The target is a response regulatory domain-containing protein from the Cyanobacteriota/Melainabacteria group: MASILIIDDSAVQRVILRKILEKEGHDIIGDSSSGQDAIKLYKETKPDIVILDIVLYDANGIAILDELMNYDKQANVIMCSCTALRNVIAESIQLGAKGFMVKPVKSHLLLKTINKIMETNKSINESKNIS

The starting binder is a nanobody, numbered sequentially rather than by an antibody scheme: QVQLVESGGGLVQAGGSLRLSCAASGRTDSLKYMGWFRQAPGKEREFVAAIRLGLDLTYYADSVKGRFTISRDNAKNTVYLQMNSLKPEDTAVYYCAAVADPLVDIDIPSEYDYWGQGTQVTVSS

Predicted complex (target, then binder):
Amino acid sequence: MASILIIDDSAVQRVILRKILEKEGHDIIGDSSSGQDAIKLYKETKPDIVILDIVLYDANGIAILDELMNYDKQANVIMCSCTALRNVIAESIQLGAKGFMVKPVKSHLLLKTINKIMETNKSINESKNIS
Amino acid sequence: QVQLVESGGGLVQAGGSLRLSCAASGRTDSLKYMGWFRQAPGKEREFVAAIRLGLDLTYYADSVKGRFTISRDNAKNTVYLQMNSLKPEDTAVYYCAAVADPLVDIDIPSEYDYWGQGTQVTVSS
Repeated sequence: MASILIIDDSAVQRVILRKILEKEGHDIIGDSSSGQDAIKLYKETKPDIVILDIVLYDANGIAILDELMNYDKQANVIMCSCTALRNVIAESIQLGAKGFMVKPVKSHLLLKTINKIMETNKSINESKNIS
Repeated sequence: QVQLVESGGGLVQAGGSLRLSCAASGRTDSLKYMGWFRQAPGKEREFVAAIRLGLDLTYYADSVKGRFTISRDNAKNTVYLQMNSLKPEDTAVYYCAAVADPLVDIDIPSEYDYWGQGTQVTVSS
């Protein structure tokens, strides 16, 4: 189970993502159409994973990714985009994204990426299990 | 407003090398990509190489991979194209291009907002 924040200005896309993720027992602890809200929502909800659209009506998703990673180096961001331009993918990964999904999102690939992230988080938490 | 000035073109024999320079001036702080396109007579302008400014990410057309290297001098707002092992089919006018939008298809000329006037490269057999 992961807590997930969705930032995507398409209401249809947010519904699709919610259905995929909730079916697998994940908790959508926030969603927004606004990239400008992303950092505020990240601070308020403290999600395990952010699913972040690259093209937002009010923001550039690559810039939001950079800002999130500067705020929290441990942030786990999965980028989501209508196109798979090689330069956009490369920049996202270099800035610290943990995955890149092309719309329409294939549920198996999304869920596999989430599981890999959560296994990594589990290892980090076990190494820091000091009361 | 950005101005781009190319230099370094010329005549060279096949197998030779040239280094092109593109100096950017004006409001260059917002630029995200700079790159090179080329156009042979009667052909469309085609992608050669691009660099993501501020990151160590470079991109090449398949026809030039391994022979051409794009690089930049951060202090001078200048991008270079080192062209080695030149072939007659590399003969073209080479254009420098730049764009501020990081979400462009870097292979497509119409995605770029700023263009130089071009420098001729001629490779003789």

The site comprises the target's helical residues Arg86, Asn87, Val88, Ala90, Glu91 and Gln94, with loop residues Ile54, Asn60 and Leu85. The binder's CDR2 lies mainly against the helical part, where its Arg52 forms a salt bridge with target Glu91. From CDR1, Tyr33 hydrogen-bonds to target Asn87, while CDR3 reaches the loops and also meets Arg86, Asn87 and Val88. All structures and binding effects here are computed predictions, not experimental measurements.

Q: With the starting design as the current lead, what does tyrosine in place of Asp105, in CDR3, do?

A: Predicted binding is greatly reduced. The aspartate rests against target Leu85. An aromatic ring might seem a better neighbour for leucine, but the variant has no reliable pose, so its contacts cannot explain the loss.

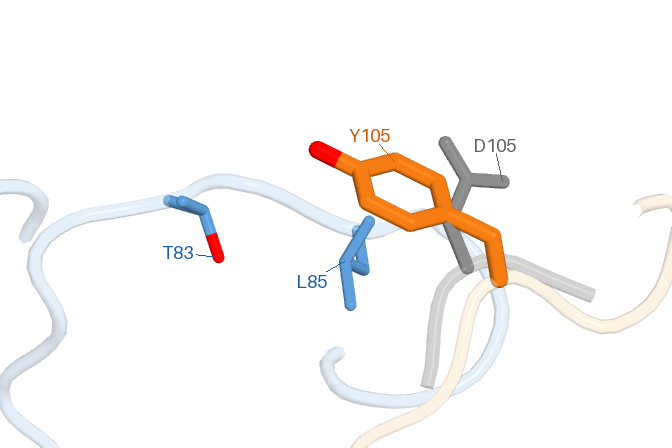
Tyrosine in place of binder Asp105 near target Thr83 and Leu85, with the old side chain gray, the new one orange and target residues blue. Dashes in these pictures mark polar contacts in a single prediction; only those that persist from model to model count as bonds in the text.

Q: What about phenylalanine in place of Leu55 and tryptophan in place of Leu57, both in CDR2, with isoleucine in place of Val104 in CDR3?

A: This variant ranks far lower. In the current lead, both leucines lie against target Glu91, Leu57 also touches Ala90 and Gln94, and the Val104 backbone hydrogen-bonds to target Asn87. Each replacement adds bulk, and no dependable binding arrangement emerges. The loss cannot be assigned to any one mutation.

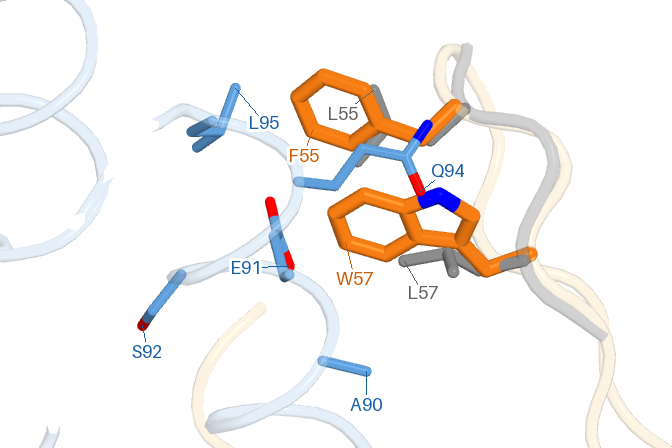
Phenylalanine in place of Leu55 and tryptophan in place of Leu57, overlaid on the earlier pose near target Ala90, Glu91, Ser92, Gln94 and Leu95.

Q: How does tyrosine in place of Arg52, in CDR2, fare?

A: Predicted affinity is much lower. Arginine both packs against target Glu91 and pairs with its negative charge. Neutral tyrosine cannot form that salt bridge, which plausibly explains why the variant cannot be placed on the target with confidence.

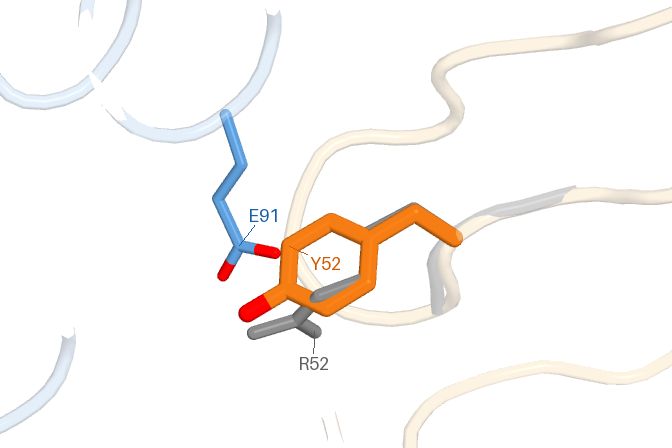
Tyrosine in place of Arg52, overlaid on the earlier pose beside target Glu91.

Q: What follows from leucine in place of Tyr59, also in CDR2?

A: Predicted binding is improved, and this variant becomes the current lead. Tyrosine touches target Asn87, whereas leucine packs against both Arg86 and Asn87. The backbones of binder Tyr60 and Asp56 gain hydrogen bonds to target Arg86 and Gln94, respectively. Binder Tyr33 leaves Asn87 to hydrogen-bond with Glu91, and binder Leu57 loses touch with Gln94. The smaller side chain may let CDR2 settle where its backbone can bond to the target.

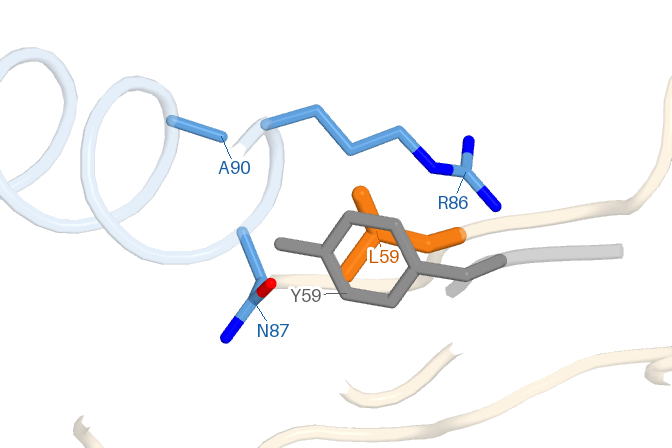
Leucine in place of Tyr59, with target Arg86, Asn87 and Ala90.

Q: What happens with threonine in place of Leu55, tyrosine in place of Leu57 and phenylalanine in place of Val104?

A: The combination is far inferior by the score. In the current lead, Leu55 contacts target Glu91 and Leu95, Leu57 contacts Ala90 and Glu91, and Val104 keeps its backbone bond to Asn87. Threonine offers less nonpolar surface and both rings need more room, but without a trustworthy pose these possible causes cannot be separated.

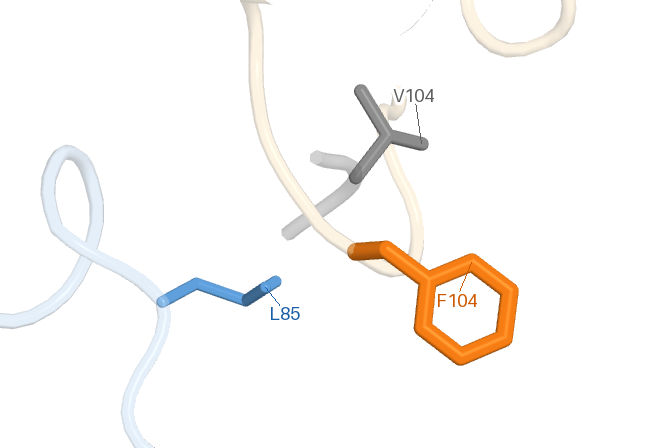
Phenylalanine in place of Val104, overlaid on the earlier pose near target Leu85.

Q: What does isoleucine in place of Val104 do by itself?

A: It is predicted to weaken binding sharply. Valine's hydrogen bond to target Asn87 comes from its backbone, which isoleucine shares. Yet adding a single carbon leaves the binder without a convincing pose, a result the contacts do not explain.

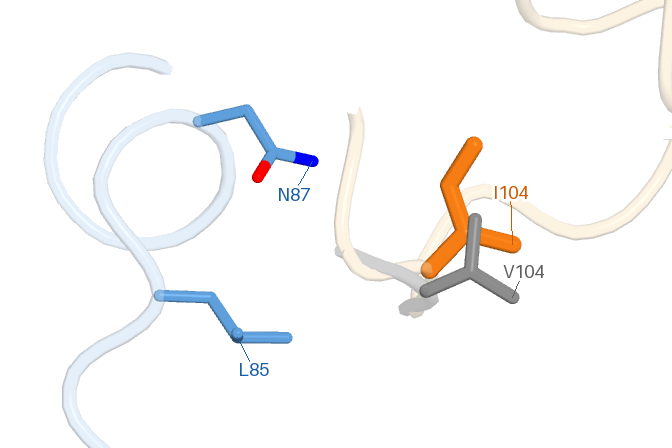
Isoleucine in place of Val104, with target Leu85 and Asn87.

Q: And arginine in place of Ile108, further along CDR3?

A: Predicted binding is essentially unchanged, and the current lead stays. Neither side chain makes lasting contact with the target, which is probably why exchanging a hydrophobic residue for a charged one matters so little.

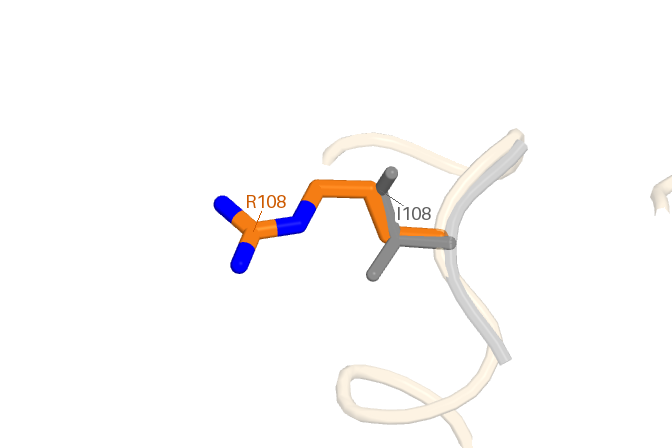
Arginine in place of Ile108, with no target residue close enough to be drawn.

Q: What is the effect of tyrosine in place of Pro102, in CDR3?

A: The variant ranks much lower. Proline only grazes target Asn60, Asn87, Val88 and Glu91. Tyrosine is larger and removes proline's restraint on the backbone, and no reliable pose results. The ring may not fit with the rest of the binder as it stands.

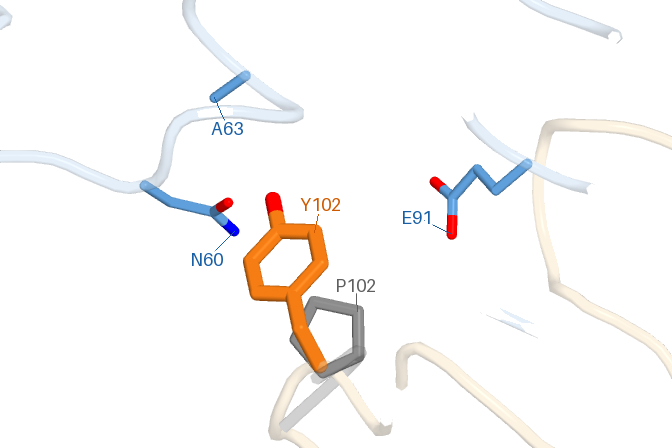
Tyrosine in place of Pro102, overlaid on the earlier pose near target Asn60, Ala63 and Glu91.

Q: How do phenylalanine in place of Leu55, tyrosine in place of Pro102 and isoleucine in place of Val104 behave together?

A: Predicted affinity is higher, and all three mutations enter the current lead. The binder shifts on the target. Where proline barely reached, Tyr102 packs against target Ile62, Ala63, Asp66, Glu91 and Leu95, with a side-chain hydrogen bond to Asp66 and a backbone one to Asn60. Ile104 retains the backbone bond to Asn87 and adds packing on target Ile54, Val55 and Asn60. Phe55 covers Ala90, Glu91 and Gln94, where leucine met Glu91 and Leu95.

The backbones of binder Thr58 and Leu103 gain bonds to target Arg86 and Asn87, respectively, and binder Leu57 moves from Glu91 to Asn87. Binder Asp56 loses its bond to Gln94, and Leu59 its contact with Arg86. Since Tyr102 and Ile104 each rank far lower alone, the gain appears to depend on combining mutations, perhaps because the shifted pose accommodates them. Phe55 is not tested alone, so its share is unknown.

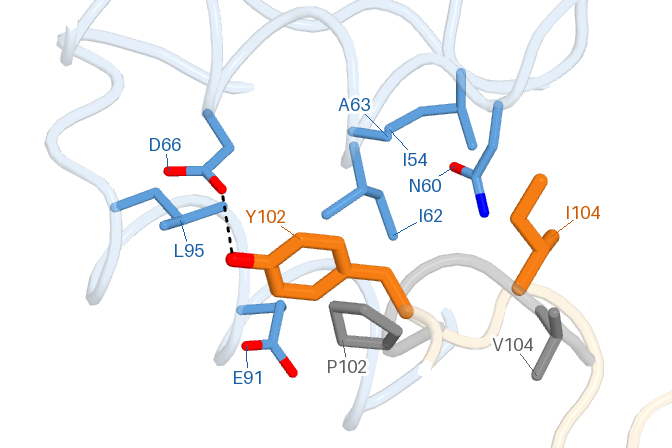
Tyrosine in place of Pro102 and isoleucine in place of Val104, with the old binder overlaid on the new pose, near target Ile54, Asn60, Ile62, Ala63, Asp66, Glu91 and Leu95.

Q: What comes of alanine in place of Tyr102?

A: Predicted binding is heavily reduced. A methyl group can neither span the target surface from Ile62 to Leu95 nor hydrogen-bond to Asp66. The pose becomes uncertain, suggesting that this arrangement relies on the tyrosine side chain.

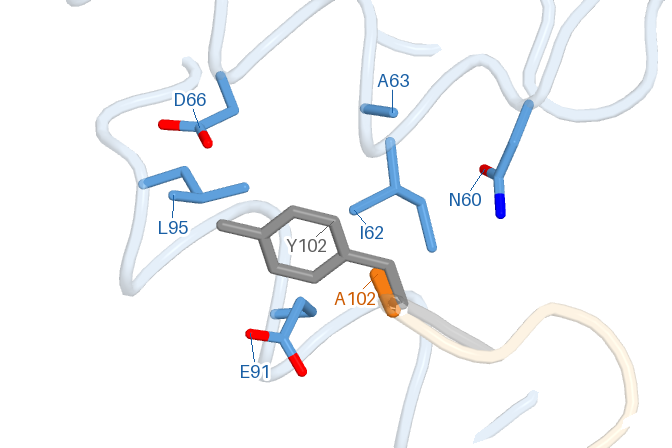
Alanine in place of Tyr102, overlaid on the earlier pose among target Asn60, Ile62, Ala63, Asp66, Glu91 and Leu95.

Q: How does tryptophan in place of Leu57 compare with the current lead?

A: It is greatly inferior by the score. Tryptophan keeps leucine's contacts with target Asn87 and Ala90 and adds Arg86. However, binder Thr58 loses its backbone bond to Arg86, and binder Leu59 no longer touches Asn87. The large ring seems to gain contact at its neighbours' expense.

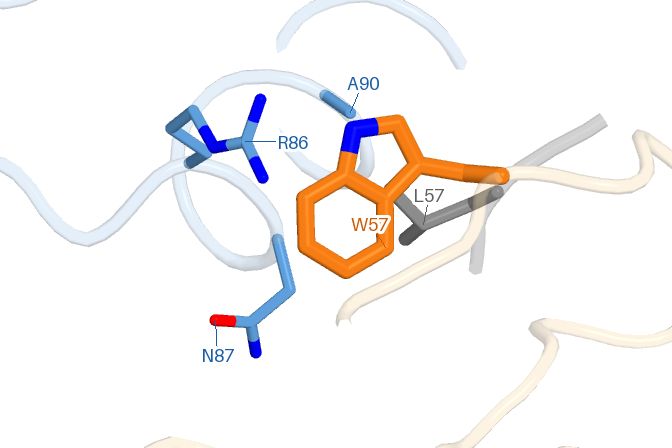
Tryptophan in place of Leu57, with target Arg86, Asn87 and Ala90.

Q: What does asparagine in place of Tyr102 do?

A: Predicted affinity is far lower, and the binder's placement is unresolved. Asparagine can form hydrogen bonds, but it is probably too short to reach target Asp66 and has no ring to lay against Ile62, Ala63 and Leu95. Taken with alanine, this suggests that polarity cannot substitute for tyrosine's reach and surface.

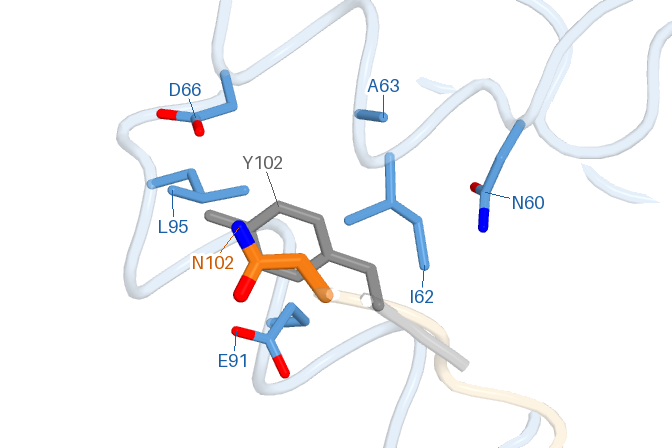
Asparagine in place of Tyr102, overlaid on the earlier pose among target Asn60, Ile62, Ala63, Asp66, Glu91 and Leu95.

Q: What about valine in place of Leu57?

A: This variant ranks far lower and has no dependable pose. Valine is shorter and branches nearer the backbone, so it may miss leucine's packing on target Asn87 and Ala90. With tryptophan also disfavored, the position appears to need a close match in size and shape.

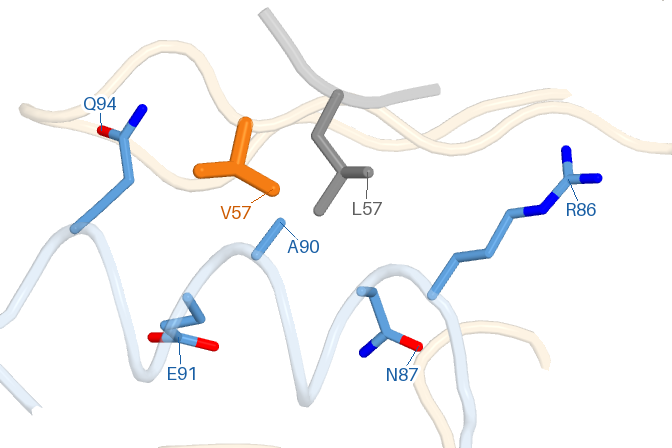
Valine in place of Leu57, with target Arg86, Asn87, Ala90, Glu91 and Gln94.

Q: How does glutamate in place of Ile106, in CDR3, fare?

A: The mutation is predicted to weaken binding greatly. Isoleucine lies against target Asn87, which also bonds to the CDR3 backbone. Burying a charge beside those bonds could be costly, though the variant yields no credible pose to confirm this.

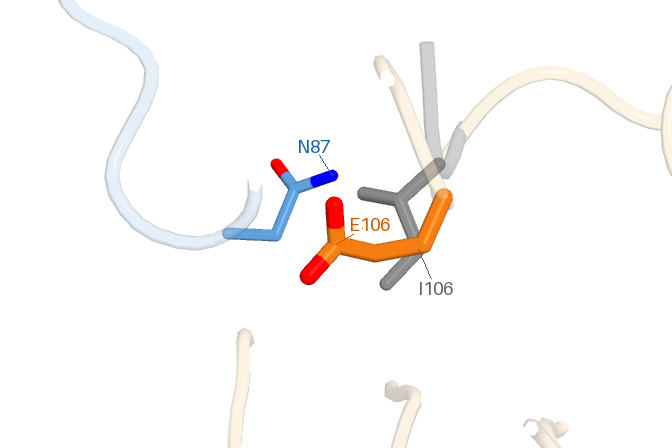
Glutamate in place of Ile106, overlaid on the earlier pose beside target Asn87.

Q: What does tyrosine in place of Asp105 do in the current lead?

A: The variant is superior by the score, and the mutation is kept. Aspartate now only brushes target Leu85, whereas tyrosine packs against it, a suitable pairing of ring and hydrophobic side chain. The same mutation ranks far lower in the starting design, so its benefit probably depends on the pose established by the intervening changes.

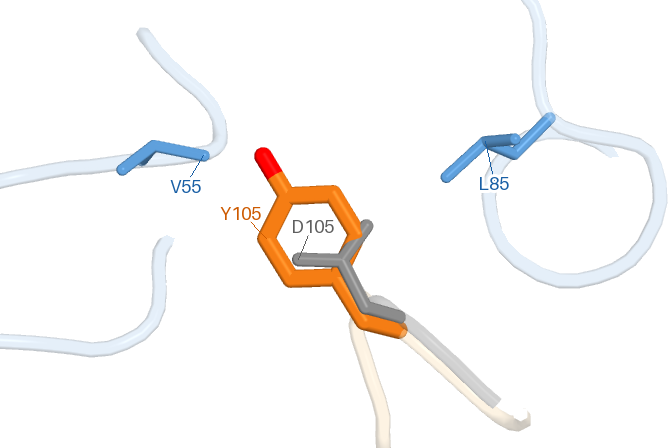
Tyrosine in place of Asp105, with target Val55 and Leu85.

This variant is the best overall, ranking far higher than the start, with a confidently modelled interface. It carries Phe55, Leu59, Tyr102, Ile104 and Tyr105: QVQLVESGGGLVQAGGSLRLSCAASGRTDSLKYMGWFRQAPGKEREFVAAIRLGFDLTLYADSVKGRFTISRDNAKNTVYLQMNSLKPEDTAVYYCAAVADYLIYIDIPSEYDYWGQGTQVTVSS

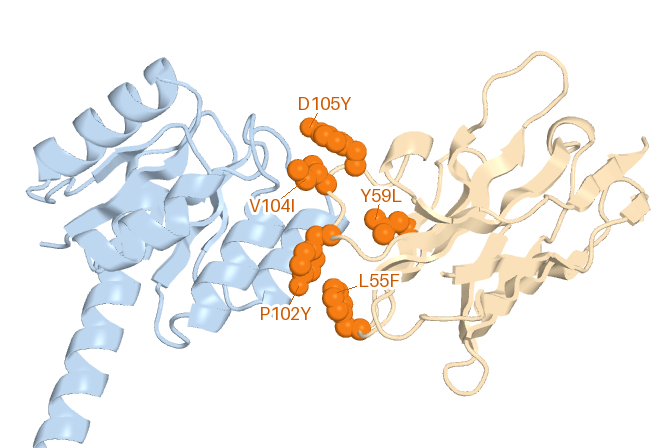
The whole final complex, with the target pale blue, the binder pale orange and side chains that differ from the start as orange spheres.

For this target, the predictions favor a binder that meets Glu91 with a positive charge, here Arg52, supported by a hydrogen bond from Tyr33. They favor leucines at binder positions 57 and 59 and isoleucine at 106 around target Asn87, leaving room for backbone bonds to Arg86 and Asn87. Binder position 102 is best served by tyrosine, whose ring covers target Ile62, Ala63 and Leu95 while its hydroxyl reaches Asp66. That preference appears in company with Ile104, against target Ile54 and Val55, and Phe55, over Ala90, Glu91 and Gln94. With these present, an aromatic ring at 105 suits target Leu85.

The predictions disfavor replacing Arg52 with a neutral ring, putting tryptophan or valine at 57, shrinking Tyr102, and placing a negative charge at 106. They also caution against judging mutations in isolation, since Tyr102, Ile104 and Tyr105 each rank far lower when introduced singly into an earlier design.